Engineer: The binder covers a patch of strands and loops on alkaline phosphatase from an uncultured Gammaproteobacteria bacterium, where hydrophobic side chains lie among acidic ones.

The target sequence, possibly one domain of the enzyme, is: MSVDVIQTGDANDNQLMGDDADNIIRGLAGDDTITGNQGDDALSGGLGSDTFDYNSNNDGHDIITDFNLSEGDKLDISDLIDYQSGDNLADFVGIENIGNDSIVHIDLDGAGSGQSYVSITLFNTTLSFEDLSNANALIVL

The starting design, a 68-residue minibinder, is: QRRTAAEIARKMLDKLREQGQGDPVDGALRQAEEQARQNPEQGQDRAMLQAFARLLQAQDEQEQQQQA

Folding the sequences together gives this model.
């Protein structure tokens, strides 16, 4: 399905879904679910507890401009990785801090094969893996 | 090999310009050039990302106030 390059929500809880091209998706207020799909996307949740939903594996690199643990923002990678009870989540998810930003690297098979992964830059957000885990900000099942 | 956040930010600014937001994009790019000039080797990529992200954040805040 093809959608506008720029999608903007409203003050309600919105579900916003991009296409396979590079999209800009803006949730604004409300508790939103934002799915960029394929491509390199720029995402903003705005105010509220937002979920950034990752369902496909296409070597994308997204930017989230306003990820905020205090507002309850989450990354939903449950459909992206094959994480099972007893797995070590750190084999699937790594975080690199560069300056004032963080890059979340997701290794889809957890084995370090390096075939395909997703990268997410969290602008002006310095987080550790423990920060995400303690806030329950990674949805993996 | 892989696209950097700065390269993505530049593409997004181009998209905003194509949608009629040329004046605010020009302002953001001017700020990015200023910041890169002050930190040429270490700030150039970050300045582009920062210009885009702050422009988008400002537009989001303005629209959220209009929709409130």

Analyst: It meets that surface mainly through helices 1 and 3. Every structure here, and every rise, fall or tie in affinity, is a computational estimate rather than a measurement. Each step is compared with the template, the best design so far.

Engineer: What happens with Arg2Gln, in the binder's opening loop, and Phe52Tyr, in helix 3?

Analyst: Predicted affinity is lower, so neither is kept. Gln2 gains a hydrogen bond to the target's Asp101, and Tyr52 adds target Thr65 to its packing on Ala42. However, binder Arg3 loses its salt bridge to target Asp40. Either swap could be responsible.

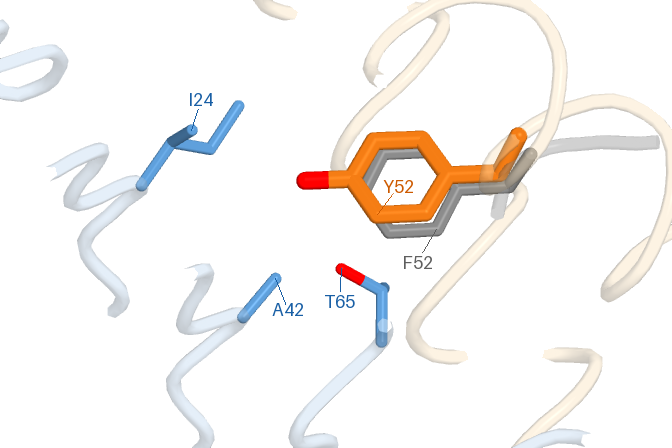
Phe52Tyr beside target Ile24, Ala42 and Thr65, with the old side chain gray, the new one orange and target residues blue. In every panel, a dashed line is a polar contact in that particular model; the text follows the consensus of the predictions, so the two can differ.

Engineer: And Arg2Asn with Leu16Tyr, in helix 1?

Analyst: This pair lowers predicted affinity and is dropped. Asn2, like the arginine, finds no lasting partner. Tyr16 reaches the target's Ile6 as well as Ile24, but binder Leu56 leaves Ile24. The ring may disturb neighboring packing, though its effect isn't isolated.

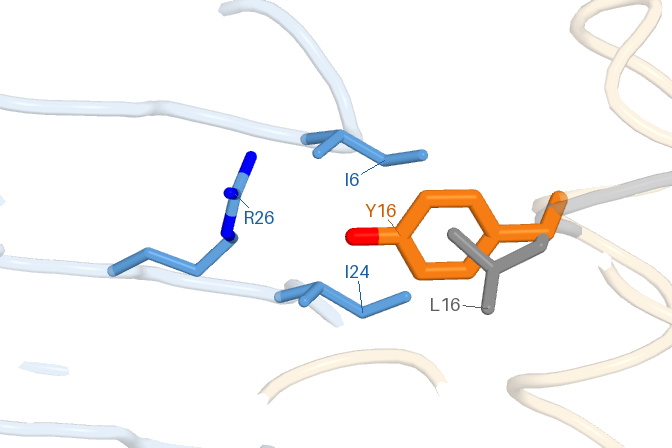
Leu16Tyr with target Ile6, Ile24 and Arg26.

Engineer: How about Arg46Lys, in helix 3?

Analyst: Predicted affinity is higher, and Lys46 enters the template. It keeps the salt bridge to the target's Asp101 and the hydrogen bond to Asn124, while giving up arginine's packing on Asp101 and Phe123. A positive charge suits that acidic neighbor, but the contacts don't explain the gain.

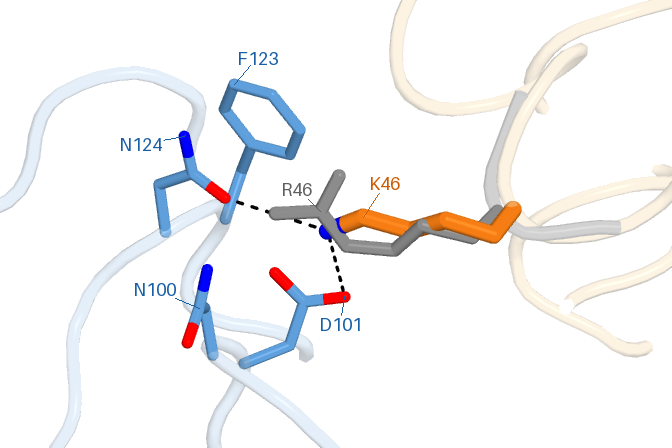
Arg46Lys with target Asp101, Phe123 and Asn124.

Engineer: What does Arg2Leu do on its own?

Analyst: It raises predicted affinity and is carried forward. Arg2 has no stable contact, whereas Leu2 rests against the target's Ile98, and binder Thr4 now meets target His61. Covering a hydrophobic side chain at the edge of the site plausibly helps anchor this end.

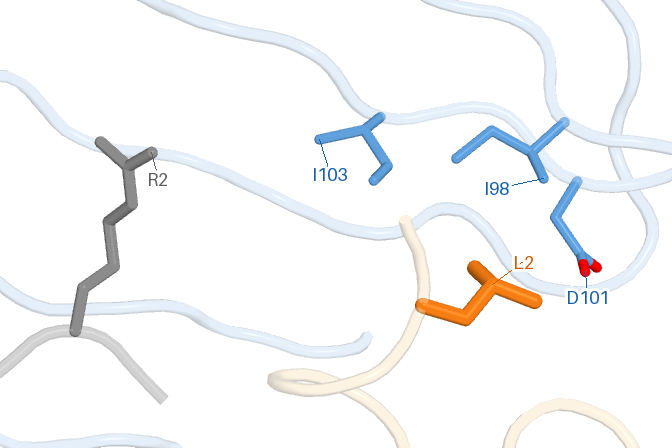
Arg2Leu with target Ile98, Asp101 and Ile103, the old binder laid onto the new pose.

Engineer: What about Ala5Pro, early in helix 1?

Analyst: Predicted affinity falls, so Ala5 stays. Proline keeps the target's Thr121 but trades Ile63 for His61. Binder Arg3 engages target Asp40, while the new Leu2 and Thr4 contacts disappear. The rigid ring may reposition the start of the chain.

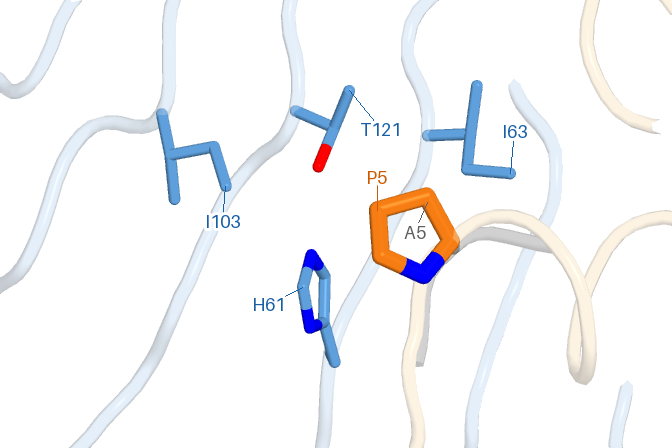
Ala5Pro with target His61, Ile63 and Thr121.

Engineer: Take Gln19Asn, in the loop after helix 1, with Gln59Leu, in helix 3.

Analyst: Together they give higher predicted affinity, and both join the template. Asn19 still touches the target's Ile6, and position 59 still bonds to target Arg26 through its backbone. Nearby, binder Gln67 shifts its hydrogen bond from target Ala11 to Gly9, and binder Glu63 loses its salt bridge to Arg26. None of this clearly explains the gain or assigns it to one swap.

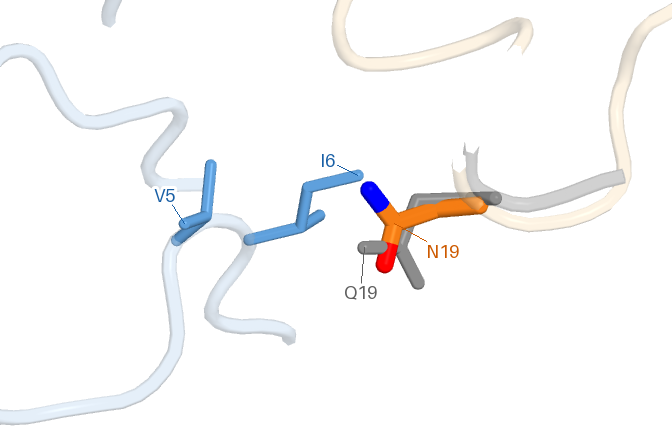
Gln19Asn with target Val5 and Ile6.

Engineer: How does Leu49Ser, in helix 3, fare?

Analyst: Predicted affinity is far lower, and Leu49 stays. Leucine lies against the target's Ile63 and Phe123, while serine reaches only Phe123. A small polar group probably leaves this hydrophobic patch underfilled. The binder's opening loop also lets go of target Ile98.

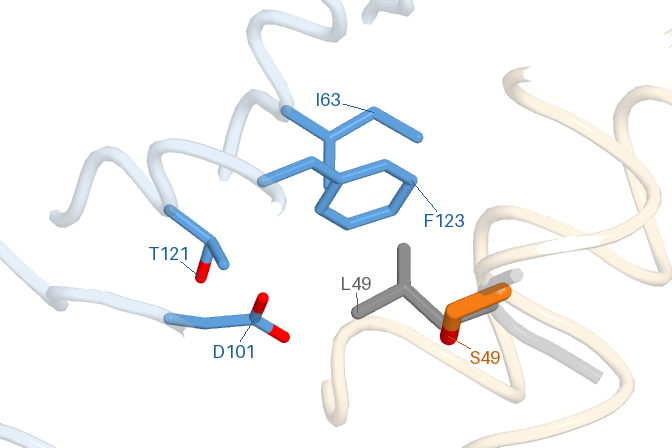
Leu49Ser with target Ile63 and Phe123.

Engineer: Suppose we combine Asn19Met with Leu59Gln.

Analyst: The result is lower predicted affinity, so the template stands. Met19 touches the target's Ile6 as asparagine does, and the backbone bond from position 59 to target Arg26 persists. Leu59 might matter, perhaps by stabilizing its helix, but position 19 again changes alongside it.

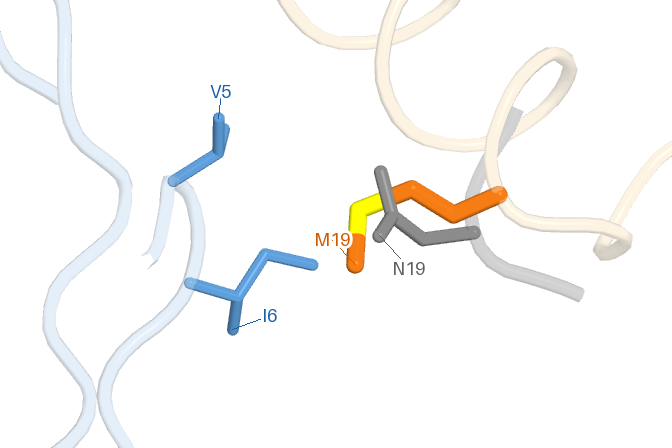
Asn19Met with target Val5 and Ile6.

Engineer: And Met12Asn, in helix 1?

Analyst: Predicted affinity drops sharply, and the swap is discarded. Met12 nestles among the target's Asp22, Ile24, Asp41 and Ala42. With asparagine, no reliable binding pose emerges, so its contacts can't be described. A short polar amide probably cannot replace methionine's long, flexible, nonpolar chain.

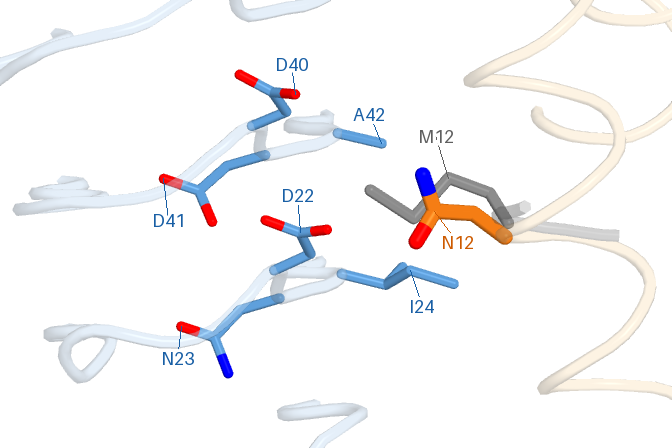
Met12Asn near target Asp22, Ile24, Asp41 and Ala42, the variant laid onto the earlier design's pose.

Engineer: What comes of Arg54Met, in helix 3?

Analyst: Predicted affinity is about the same, and the template keeps Arg54. Both side chains lean on the target's Phe123, which suggests that this contact uses their carbon chains and doesn't need the charge.

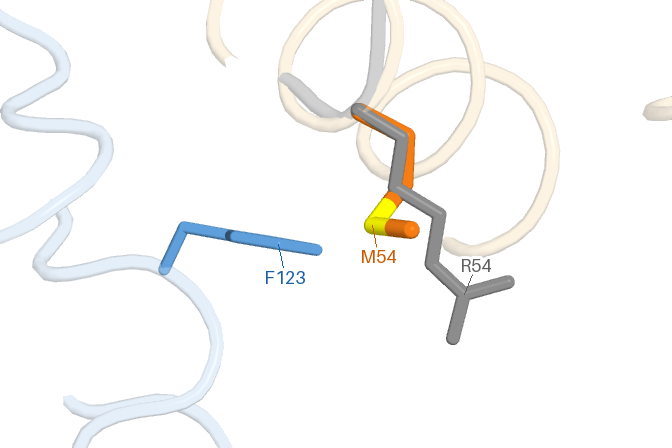
Arg54Met with target Phe123.

Engineer: What about Leu49Lys with Asp60Tyr, both in helix 3?

Analyst: Much lower predicted affinity rules the pair out. Lys49 forms a salt bridge to the target's Asp101 but abandons Ile63. Tyr60 keeps target Leu28 while losing aspartate's salt bridge to Arg26 and hydrogen bond to Ser44, and the pose shifts. Losing Ile63 echoes the serine result, though either swap could contribute.

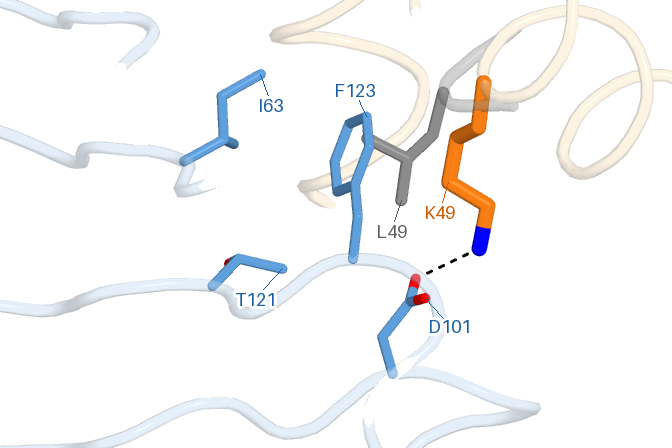
Leu49Lys with target Ile63, Asp101 and Phe123.

Engineer: And Ala5Pro paired with Gln50Leu, in helix 3?

Analyst: Predicted affinity is lower, and neither is adopted. Leu50 meets the target's Phe123 just as glutamine does. Pro5 again adds target His61 while the binder's opening loop leaves target Ile98. Proline's earlier result makes it the likelier cause, and leucine's own effect remains unknown.

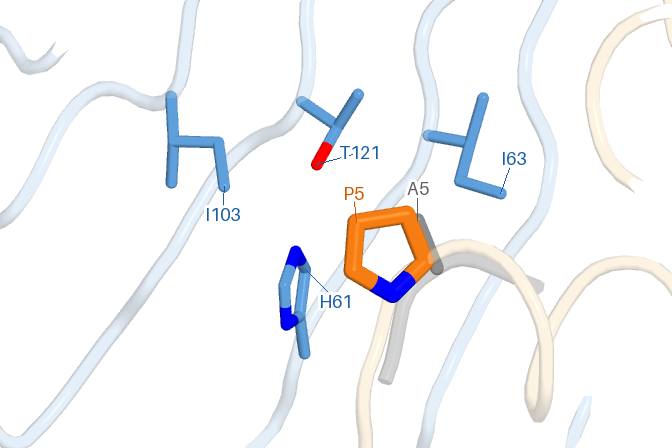
Ala5Pro with target His61, Ile63 and Thr121.

Engineer: How do Ala53Arg and Gln67Trp, in the middle and at the end of helix 3, turn out?

Analyst: They lower predicted affinity greatly and are set aside. Ala53 fits against the target's Thr65 and Phe123, whereas arginine exchanges Thr65 for Asn124. Trp67 loses glutamine's contacts with target Gly9 and Asp10. Binder Leu49 and Leu56 also leave target Ile63 and Ile24, respectively. Arginine may be too bulky here, but the two effects aren't separated.

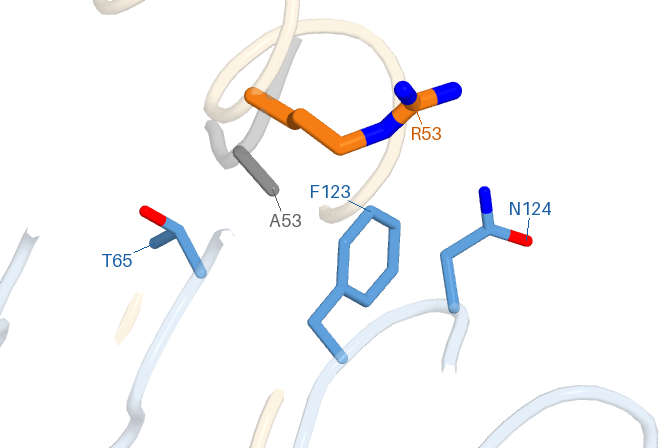
Ala53Arg with target Thr65, Phe123 and Asn124.

Engineer: What does Leu56Phe, also in helix 3, do?

Analyst: Predicted affinity goes down, so Leu56 remains. Phenylalanine retains the target's Ile24 and Arg26 and adds Ala42, Leu43, Ser44 and Thr65. Touching more need not mean fitting better, and the ring may crowd a space that leucine fills comfortably.

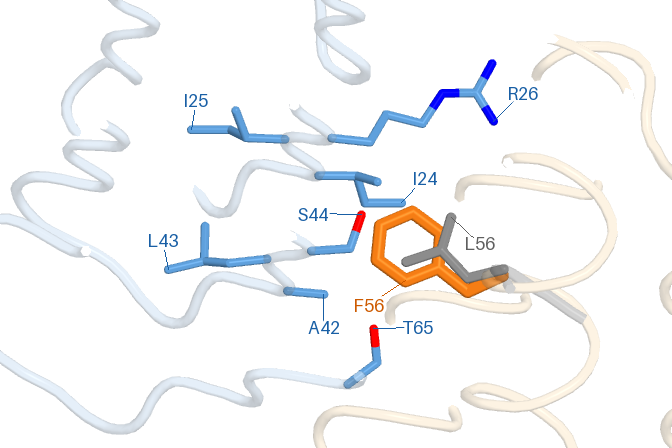
Leu56Phe with target Ile24, Arg26, Ala42, Leu43, Ser44 and Thr65.

Engineer: And Lys11Arg, in helix 1?

Analyst: It leaves predicted affinity essentially unchanged, and Lys11 stays. Either positive side chain forms salt bridges with the target's Asp22 and Asp40, so arginine appears to add nothing.

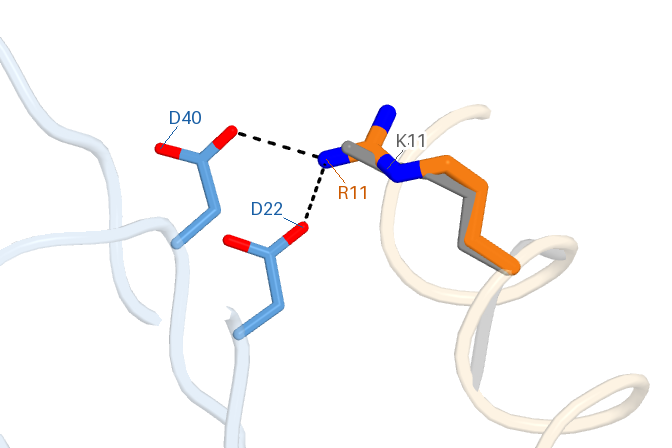
Lys11Arg with target Asp22 and Asp40.

Engineer: What about Gln67Lys?

Analyst: Predicted affinity is lower, so glutamine is retained. Lysine keeps the hydrogen bond to the backbone of the target's Gly9 but no longer lies against Asp10, and forms no salt bridge with it. The amide may simply fit this loop better.

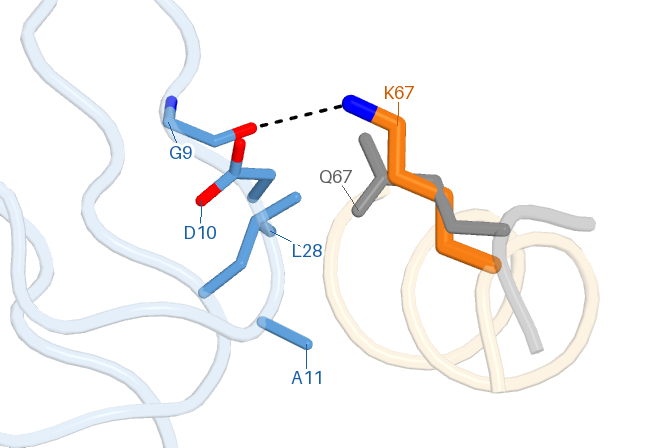
Gln67Lys with target Gly9, Asp10 and Ala11.

Engineer: What if position 46 goes back, with Lys46Arg?

Analyst: Predicted affinity holds roughly level, and the template keeps lysine. Arginine preserves the salt bridge to the target's Asp101 and regains packing there and on Phe123. Lysine's earlier advantage doesn't recur, so it may depend on the surrounding sequence.

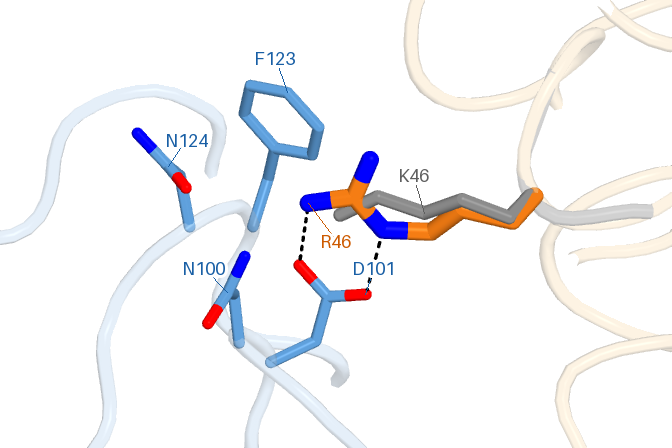
Lys46Arg with target Asp101, Phe123 and Asn124.

Engineer: How about Lys11Glu with Glu63Gln, late in helix 3?

Analyst: There is no clear change in predicted affinity, and neither is kept. Glu11 loses the salt bridges to the target's Asp22 and Asp40 and puts a negative charge beside Asp22. Binder Arg3, however, now pairs with Asp22, and Gln63 adds a hydrogen bond to target Arg26 while staying on Leu28. These gains may compensate, or the original bridges may contribute little.

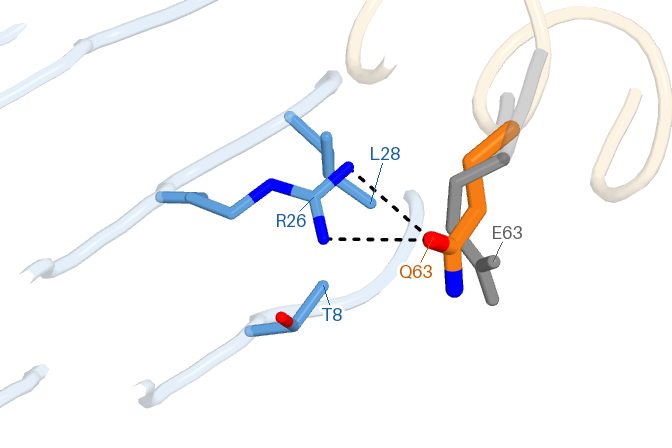
Glu63Gln with target Thr8, Arg26 and Leu28.

Engineer: And Gln57Asp, in helix 3?

Analyst: Predicted affinity stays about even, so Gln57 remains. The shorter aspartate loses the hydrogen bond to the backbone of the target's Thr65. Meanwhile, binder Asp60 settles against target Arg26 and away from the like-charged Asp66. The lost bond seems dispensable or offset.

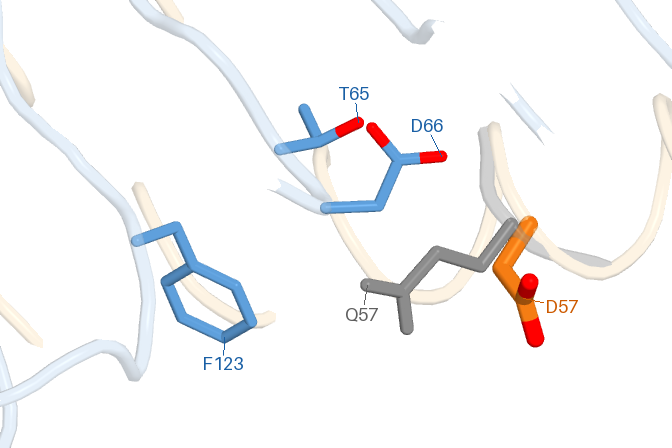
Gln57Asp with target Thr65, Asp66 and Phe123.

Engineer: Which design comes out best overall?

Analyst: The template carrying Arg2Leu, Gln19Asn, Arg46Lys and Gln59Leu. Its predicted affinity is far higher than the starting design's, and its interface is modelled with confidence.

Its sequence is: QLRTAAEIARKMLDKLRENGQGDPVDGALRQAEEQARQNPEQGQDKAMLQAFARLLQALDEQEQQQQA

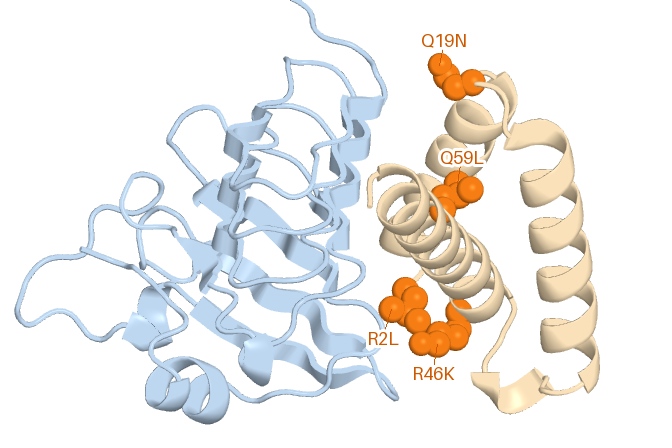
The whole final complex, with the target pale blue, the binder pale orange and side chains that differ from the start as orange spheres.

Engineer: So what does this target want from a binder?

Analyst: The predictions favor well-fitted nonpolar side chains above all. The strongest cases are binder Met12, over the target's Ile24 and Ala42, and binder Leu49, over its Ile63 and Phe123. Binder Leu56 suits target Ile24 and Arg26, and binder Leu2 extends the interface to target Ile98. Alanine is favored over proline at binder position 5, and a small residue probably suits position 53.

Around that core, the predictions support a positive residue at binder position 46 facing target Asp101, and glutamine at position 67 beside target Gly9 and Asp10. Asn19 and Leu59 are supported as a pair. Binder Asp60 complements target Arg26 and Ser44, though it is never changed alone. Binder positions 11, 54, 57 and 63 look more tolerant.

The changes to avoid, on these predictions, are short polar residues at 12 or 49, proline at 5 and phenylalanine at 56, where extra contacts come with a lower expected affinity.